# Side-chain recognition between an antibody Fv and a GIY-YIG nuclease family protein

The target is a GIY-YIG nuclease family protein from Alphaproteobacteria.

Target sequence, whose residues appear without a prefix: MDRQERKAAVAAYKERKPAWGVYAIICAATGEAWVGSSLRVDTQKNRIWFELGLGKSPHAALQAAWNQHGGSVFRFEELERLREDFPELERDDELKKRQALWQSRLQASAV

Starting Fv, with heavy (HC) and light (LC) chains each numbered sequentially: VH: QVQLQESGPGLVEPSGTLSLTCAVSGGSDSGVYRFTWVRQTPGTGLEWIGEITYLGKTNYNPSLKSRVTISVDKSKNQFSLKLSSVIAADTAAYYCARGKLTELLIDYWGQGTLVTVSS VL: DIQMTQSPSSLSASVGDRVSITCRASQNELIYVNWYQQKPGKAPKLLINAKGNLQSGVPSRVSGSGSGTDFTLTISSLQSEDFATYYCQQVYGTSITFGQGTKVEIK

The two are predicted to dock like this:
Amino acid sequence: MDRQERKAAVAAYKERKPAWGVYAIICAATGEAWVGSSLRVDTQKNRIWFELGLGKSPHAALQAAWNQHGGSVFRFEELERLREDFPELERDDELKKRQALWQSRLQASAV
Amino acid sequence: QVQLQESGPGLVEPSGTLSLTCAVSGGSDSGVYRFTWVRQTPGTGLEWIGEITYLGKTNYNPSLKSRVTISVDKSKNQFSLKLSSVIAADTAAYYCARGKLTELLIDYWGQGTLVTVSS
Amino acid sequence: DIQMTQSPSSLSASVGDRVSITCRASQNELIYVNWYQQKPGKAPKLLINAKGNLQSGVPSRVSGSGSGTDFTLTISSLQSEDFATYYCQQVYGTSITFGQGTKVEIK
Repeated sequence: MDRQERKAAVAAYKERKPAWGVYAIICAATGEAWVGSSLRVDTQKNRIWFELGLGKSPHAALQAAWNQHGGSVFRFEELERLREDFPELERDDELKKRQALWQSRLQASAV
Repeated sequence: QVQLQESGPGLVEPSGTLSLTCAVSGGSDSGVYRFTWVRQTPGTGLEWIGEITYLGKTNYNPSLKSRVTISVDKSKNQFSLKLSSVIAADTAAYYCARGKLTELLIDYWGQGTLVTVSS
Repeated sequence: DIQMTQSPSSLSASVGDRVSITCRASQNELIYVNWYQQKPGKAPKLLINAKGNLQSGVPSRVSGSGSGTDFTLTISSLQSEDFATYYCQQVYGTSITFGQGTKVEIK
């Protein structure tokens, strides 16, 4: 990446909107699901898929399912986002609350 | 294109068990869906009965929970409803339906089947 | 458990009218509301999901709004094909409930 491309990338990063949200990982072959939250739900998949592909997920059950069924049958789904103007001081508690509700709906494990 | 078709007896005696099967054809990736039973009367409108995932995980309407069992047979691509101890108020059109796990909505419906609880 | 109160139960309107149907939930947070249309002899059809997105084939005159406990379906210029019964559906945790329905009759 040349110098101008780096400057543009830094500027775009500084101006990007919040992406605080809850997501699911689903094994389409079995229906097993995992639910987590992220401060960057729009890019969270990249890190998770990279870790799973290396066999280095911190979540043993998810890693085992990935190894057994293959990565091609796994889906990453954004479940919801907090509104753009959501108060930052309340963010972490609200994400925990919404993650717990989605875990209950899907009867899913936490990640 | 997915199709959902209800089948089962249209007449059930009071205190008996209503038993319906939904056959799912033409779809793929069944693990990303939930499968649902909904019933309808002119007087009460639509009433969600419950749902099941391909992993066999269920959620039931609390008002019906003590009488309802939903199950899935993955080898036949079918799911079923049993409602025990039926009464006249259980007379309704019964729909099987489907929605994505992550959207918690119902995007495909069967055509429905009438079940009458006769005295 | 969470209950939806849908109003009105029925309405009559002319082609071109703006109509609104409301749903009110009995509890005040984290409620997801979807809207369905049902024509006589047919299964319900999803119109708008909880994010306000129209389903494929649903005209732009149909819209949904609301948050908290109050949700509204609006048809901005009623057409003859909009004669139907409309249902809201909420989702909160594992609780799923339909509103009582609103029958829209075209004069």

Every structure and binding outcome described here is computed rather than measured.

## 1. LC T94A

LC T94, in CDR-L3, grazes target S104 and R105. Substituting alanine is predicted to be neutral, so the starting design remains the baseline. Alanine only brushes R105, and the threonine hydroxyl appears to contribute little.

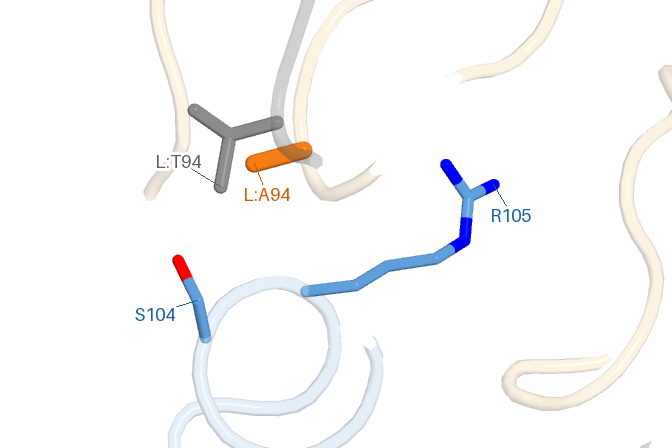
LC T94A beside S104 and R105, with the old side chain gray, the new one orange and target residues blue. Only one of the repeated predictions is pictured each time, with dashes for its possible hydrogen bonds; the discussion ignores those that don't recur across predictions.

## 2. HC G31R

HC G31, in CDR-H1, shares a backbone hydrogen bond with target loop residue A28. The mutant scores level with the baseline. Arginine merely skims A28 and R75, and the HC D29 salt bridge to R75 disappears, but new packing elsewhere on target R105 and L101 may compensate.

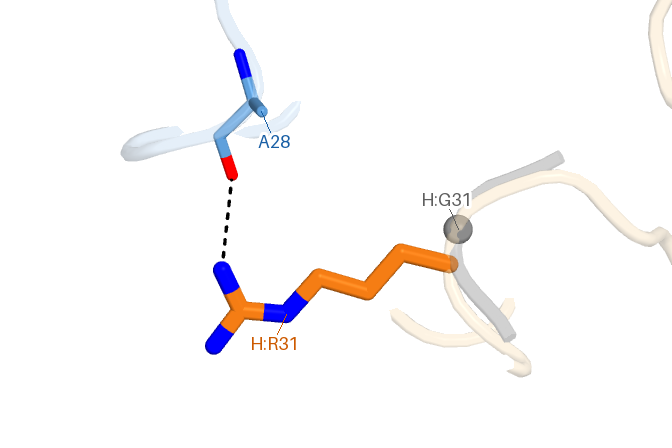
HC G31R near A28, with the old binder laid onto the new pose.

## 3. HC D29Y

HC D29 rests against A28 and forms a salt bridge with R75. Tyrosine is predicted to be harmless. It finds no lasting partner, while HC Y54 gains contact with T30, suggesting that the salt bridge is dispensable.

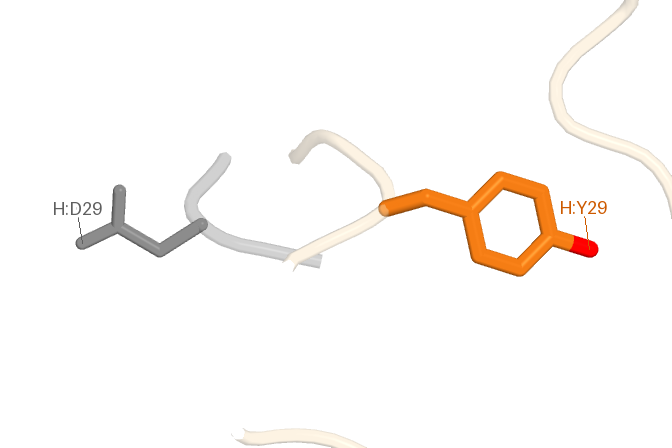
HC D29Y, with the old binder laid onto the new pose and no target residue close enough to draw.

## 4. LC S95L

LC S95, in CDR-L3, has no stable target contact. Leucine leaves predicted binding essentially unchanged, probably because it also fails to engage the target.

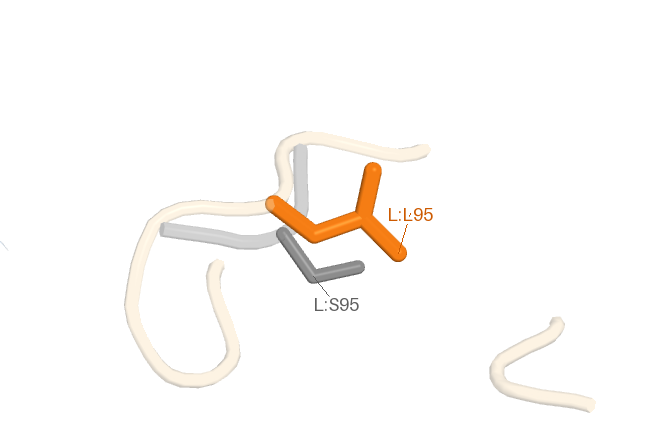
LC S95L, with no target residue close enough to draw.

## 5. HC F35Y, HC T102V, HC I106S and LC S95L

Of these four residues, only HC T102 in CDR-H3 engages the target, at strand residues E77 and L79. The combination is predicted to be neutral. Valine, similar in shape to threonine, keeps both contacts, and the other three positions remain unengaged. The threonine hydroxyl seems unnecessary for this packing.

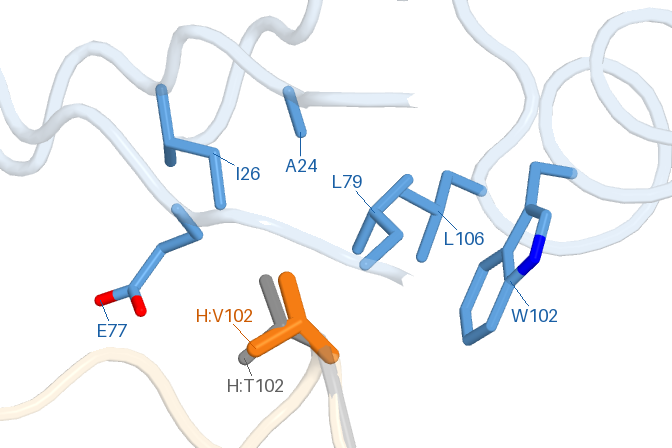
HC T102V among target I26, E77, L79 and W102.

## 6. HC F35Y

HC F35, in CDR-H1, makes no sustained contact with the target. Tested alone, tyrosine scores about the same as the baseline, which is still the starting design. The likely reason is that its added hydroxyl finds no target partner.

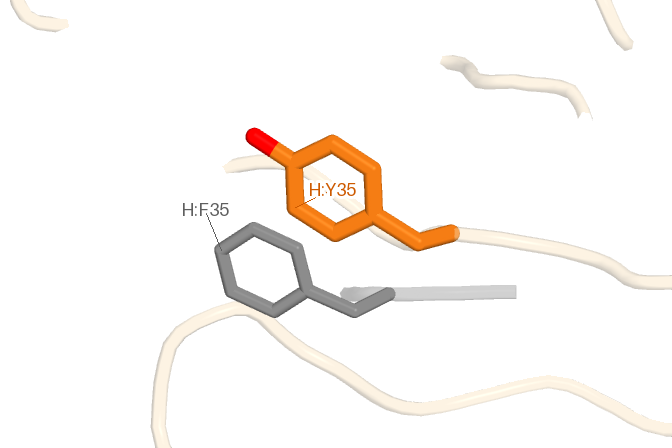
HC F35Y, with no target residue near enough to show.

## 7. HC L55A

HC L55, in CDR-H2, lies against target E32. The alanine mutant is a better predicted binder and becomes the baseline.

HC A55 sits against target G31 and forms a backbone-to-backbone hydrogen bond with T30. Elsewhere, LC Y92 and LC T94 gain packing on target L101 and S104, respectively. Leucine offers little to a carboxylate, and removing its bulk probably lets the two backbones approach closely enough to bond.

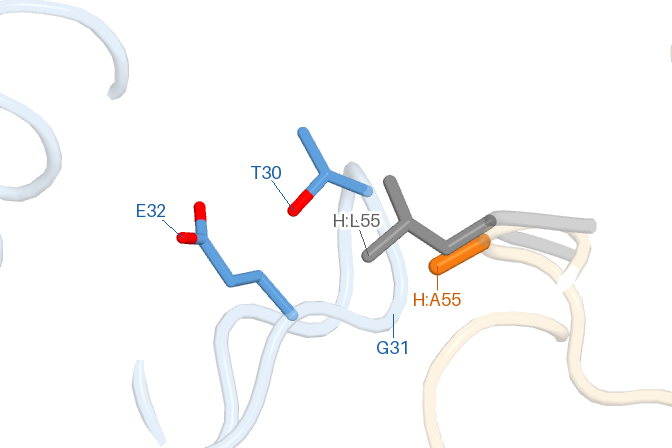
HC L55A beside target T30, G31 and E32.

## 8. HC E51D, HC L105G, LC L30Y and LC I96V

In the baseline, HC E51 forms a salt bridge with R105, which LC I96 also touches. LC L30, in CDR-L1, covers target helix residues K97, R98 and L101, while HC L105 has no stable partner. Together the substitutions are predicted to improve binding, and all four carry forward.

LC Y30 retains the leucine's contacts and adds packing and a hydrogen bond to E94. The shorter HC D51 and LC V96 largely release R105, whose backbone now bonds to HC R34. Salt bridges to R105, E77 and K97 are lost. Tyrosine plausibly suits the helix by covering its aliphatic groups while reaching an acid, but its contribution is not isolated.

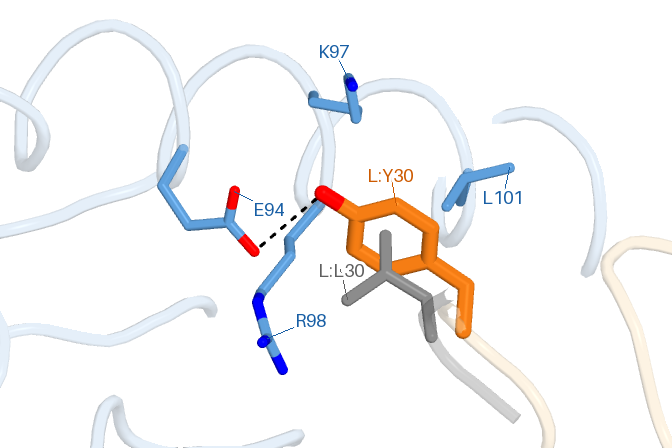
LC L30Y beside target E94, K97, R98 and L101.

## 9. HC T53N

HC T53, in CDR-H2, lacks a steady target partner. Asparagine is predicted to be neither helpful nor harmful. It brushes target G31, L106 and Q107, apparently too lightly to matter.

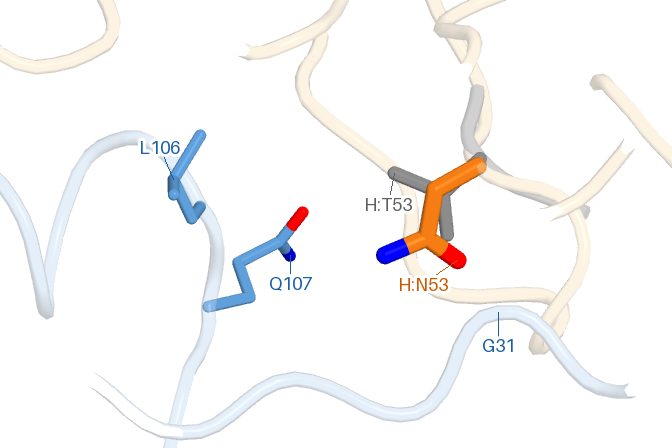
HC T53N near target G31, L106 and Q107.

## 10. HC N59S, HC T102S and LC G93F

HC N59 grazes R105 and Q107, HC T102 lies on E77 and L79, and the LC G93 backbone hydrogen-bonds to R105. This mutant scores above the baseline and replaces it.

HC S59 hydrogen-bonds to Q107, while HC S102 keeps only the E77 contact. LC F93 trades the backbone bond for packing against target L101, and HC R34 settles against R105. Covering a leucine with an aromatic ring is a plausible gain, although the three substitutions cannot be credited separately.

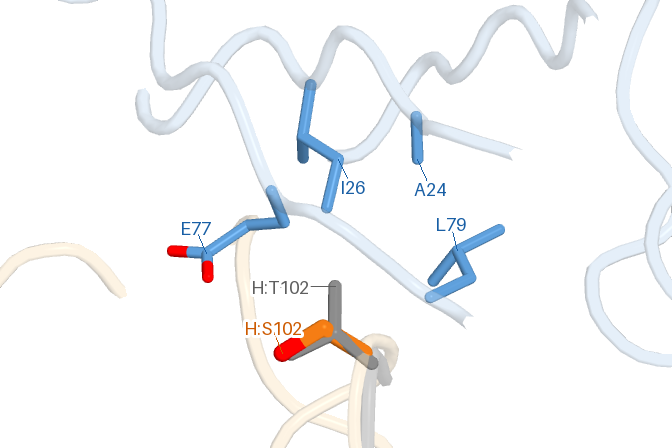
HC T102S among target A24, I26, E77 and L79.

## 11. HC D29Y, HC R34K, HC Y54K and LC Y30F

HC D29 engages A28 and R75, and HC Y54 covers A29 and T30. HC R34 lies against R105 despite their like charges and bonds to its backbone. LC Y30 bonds to E94 and touches target R98 and L101. The combination is predicted to be strongly deleterious and is dropped.

HC Y29 disengages, HC K34 only skims R105, and LC F30 stays on the helix but loses E94. HC K54 keeps its loop contacts and bonds to the A29 backbone. Since HC D29Y alone is neutral in the starting design, suspicion falls on the lost bonds to R105 and E94, or on the new charge at HC 54.

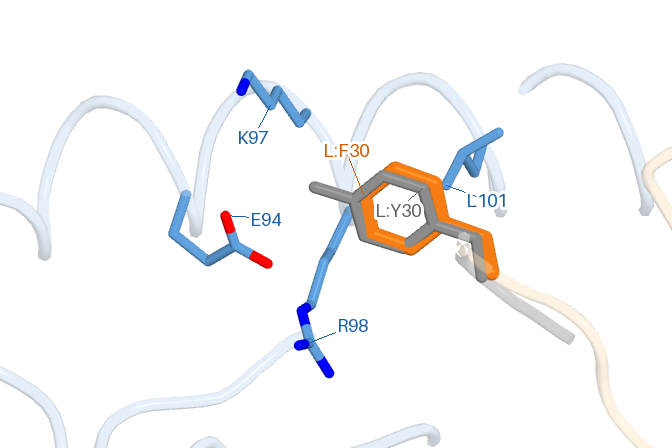
LC Y30F beside target E94, K97, R98 and L101.

## 12. LC F93Y

LC F93 rests on target L101. Tyrosine scores level with the baseline, so phenylalanine stays. The new residue keeps that contact, reaches S104 and bonds to R105 through its own backbone. These gains may be offset by HC R34 losing its packing on R105.

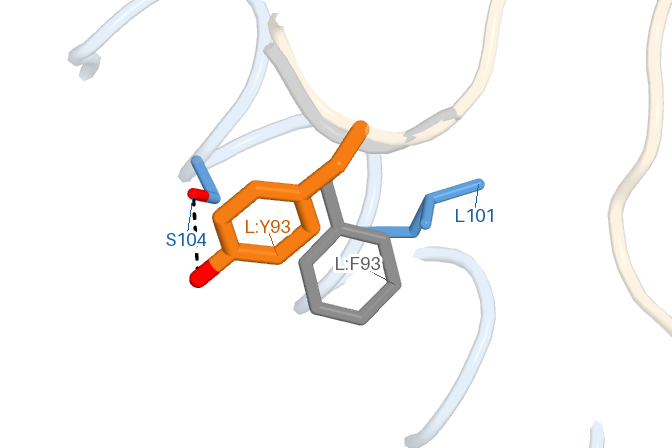
LC F93Y beside target L101 and S104.

## 13. LC T94H

LC T94 lightly touches S104 and R105. Histidine is predicted to be neutral and is not retained. It hydrogen-bonds to S104 and lies against Q107, while bonds to E77 and L79 appear elsewhere. The contacts do not explain the lack of benefit.

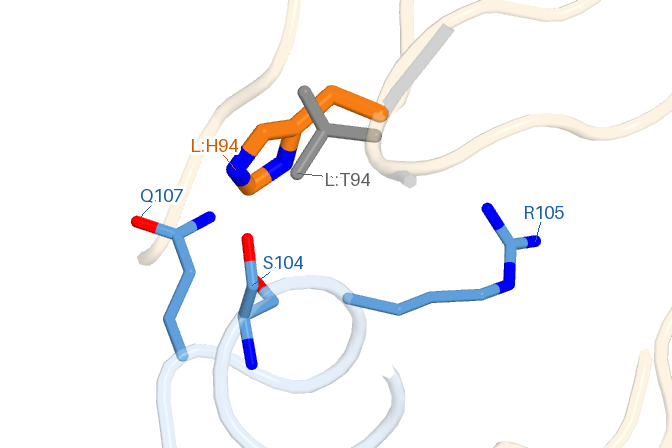
LC T94H near S104, R105 and Q107.

## 14. HC V32A, HC S59R, LC Y30L and LC V33I

HC V32 touches A28, HC S59 bonds to Q107, and LC Y30 spans target E94, R98 and L101. LC V33 has no stable partner. The mutant is a poorer predicted binder, and the baseline stands.

HC A32 only brushes I26 and A28, LC L30 contacts just K97, and LC I33 remains unengaged. HC R59 loses the Q107 bond and brings positive charge near R105. Repulsion and reduced helix coverage could both contribute.

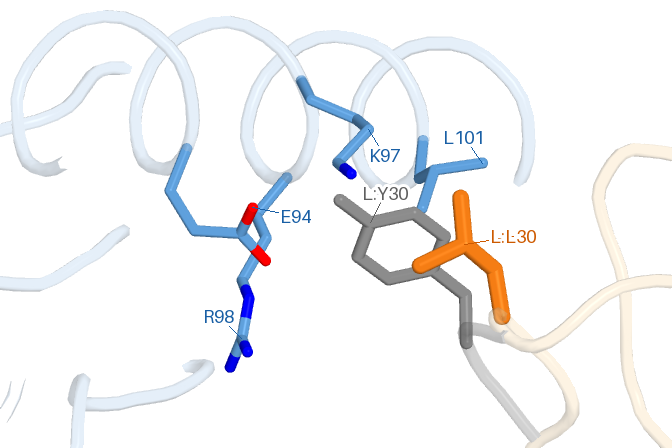
LC Y30L beside target E94, K97, R98 and L101.

## 15. HC Y54K, HC K57Y and HC L101F

HC Y54 covers A29 and T30, HC K57 lies against Q107, and HC L101 meets hydrophobic target residues I26 and L106. The mutant scores far below the baseline and is dropped.

The complex cannot be modelled reliably, so new contacts are unknown. Phenylalanine may fit poorly in the leucine's place, but HC Y54K, shared with mutant 11, is also suspect, and HC K57Y cannot be excluded.

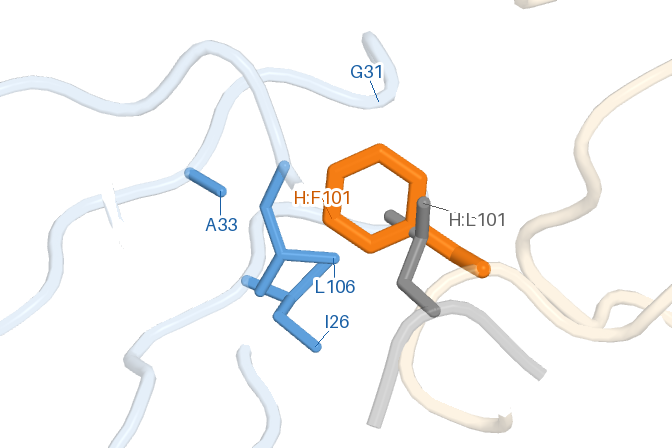
HC L101F with target I26, G31, A33 and L106.

## 16. HC Y54D, HC S59N, LC F93G and LC T94S

HC Y54 touches A29 and T30, HC S59 bonds to Q107, LC F93 covers target L101, and LC T94 grazes S104 and R105. The set is predicted to be harmless, leaving the baseline in place.

The first three positions retain only glancing contacts, and CDR-H1 loses its bonds to A28 and R75. New hydrogen bonds from the LC S94 backbone to S104 and from LC K51 to the L79 backbone may compensate. Two substitutions from mutant 10 are reversed here, so neither appears indispensable.

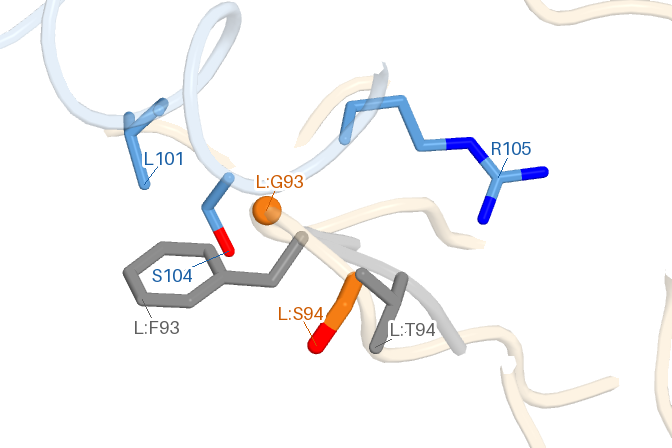
LC F93G and LC T94S beside target L101, S104 and R105.

## 17. HC G31D, HC L104D and LC Y32R

HC G31 bonds to the A28 backbone, HC L104 lies against W102 and R105, and LC Y32 touches and hydrogen-bonds to E80. These substitutions are predicted to impair binding severely and are not kept.

HC D31 disengages, HC D104 forms a salt bridge with R105 but leaves W102, and LC R32 exchanges E80 for W102. Other packing on A28, A29 and T30 also disappears. One salt bridge probably cannot repay the lost contacts and the cost of placing charges near a hydrophobic surface.

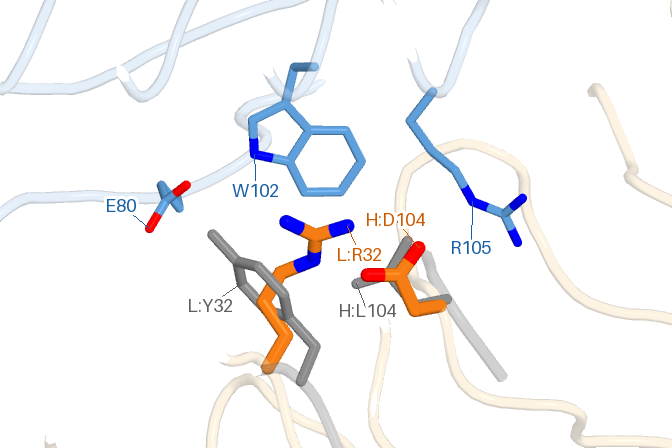
LC Y32R and HC L104D near E80, W102 and R105.

## What the target asks of a binder

The best design is mutant 10, a far better predicted binder than the starting Fv, with a confidently modelled interface. It carries HC E51D, L55A, N59S, T102S and L105G, together with LC L30Y, G93F and I96V.

Final sequence: VH: QVQLQESGPGLVEPSGTLSLTCAVSGGSDSGVYRFTWVRQTPGTGLEWIGDITYAGKTSYNPSLKSRVTISVDKSKNQFSLKLSSVIAADTAAYYCARGKLSELGIDYWGQGTLVTVSS VL: DIQMTQSPSSLSASVGDRVSITCRASQNEYIYVNWYQQKPGKAPKLLINAKGNLQSGVPSRVSGSGSGTDFTLTISSLQSEDFATYYCQQVYFTSVTFGQGTKVEIK

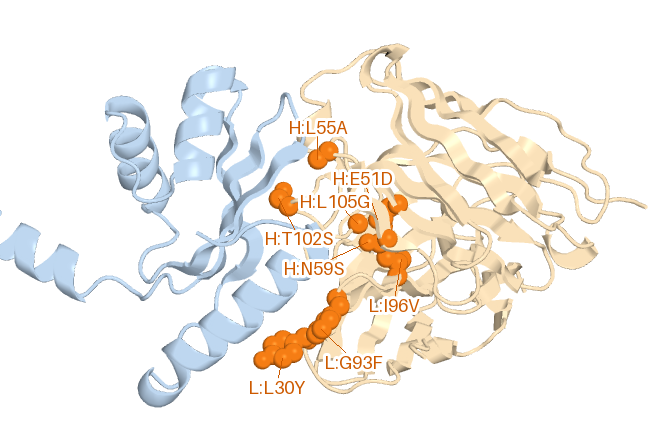
The final complex, with the target pale blue, the binder pale orange and side chains that differ from the start as orange spheres.

The predictions favor a small residue at HC 55, where alanine accompanies backbone pairing with T30 and gives the only improvement traced to a single substitution. On evidence from combined substitutions, they also favor tyrosines at LC 30 and LC 32, which offer both packing and hydrogen bonds to E94 and E80. Leucines at HC 101 and HC 104 suit the hydrophobic surface of target I26, L106 and W102, and arginine at HC 34 reaches the R105 backbone.

A small polar residue at HC 59 and aromatic rings at HC 54 and LC 93 fit well, though the rings appear replaceable. HC 29, LC 94 and LC 95 tolerate the changes tried alone. The predictions disfavor combinations that replace LC Y30, alter the HC 101 or HC 104 leucines, or add positive charge at HC 54 or HC 59.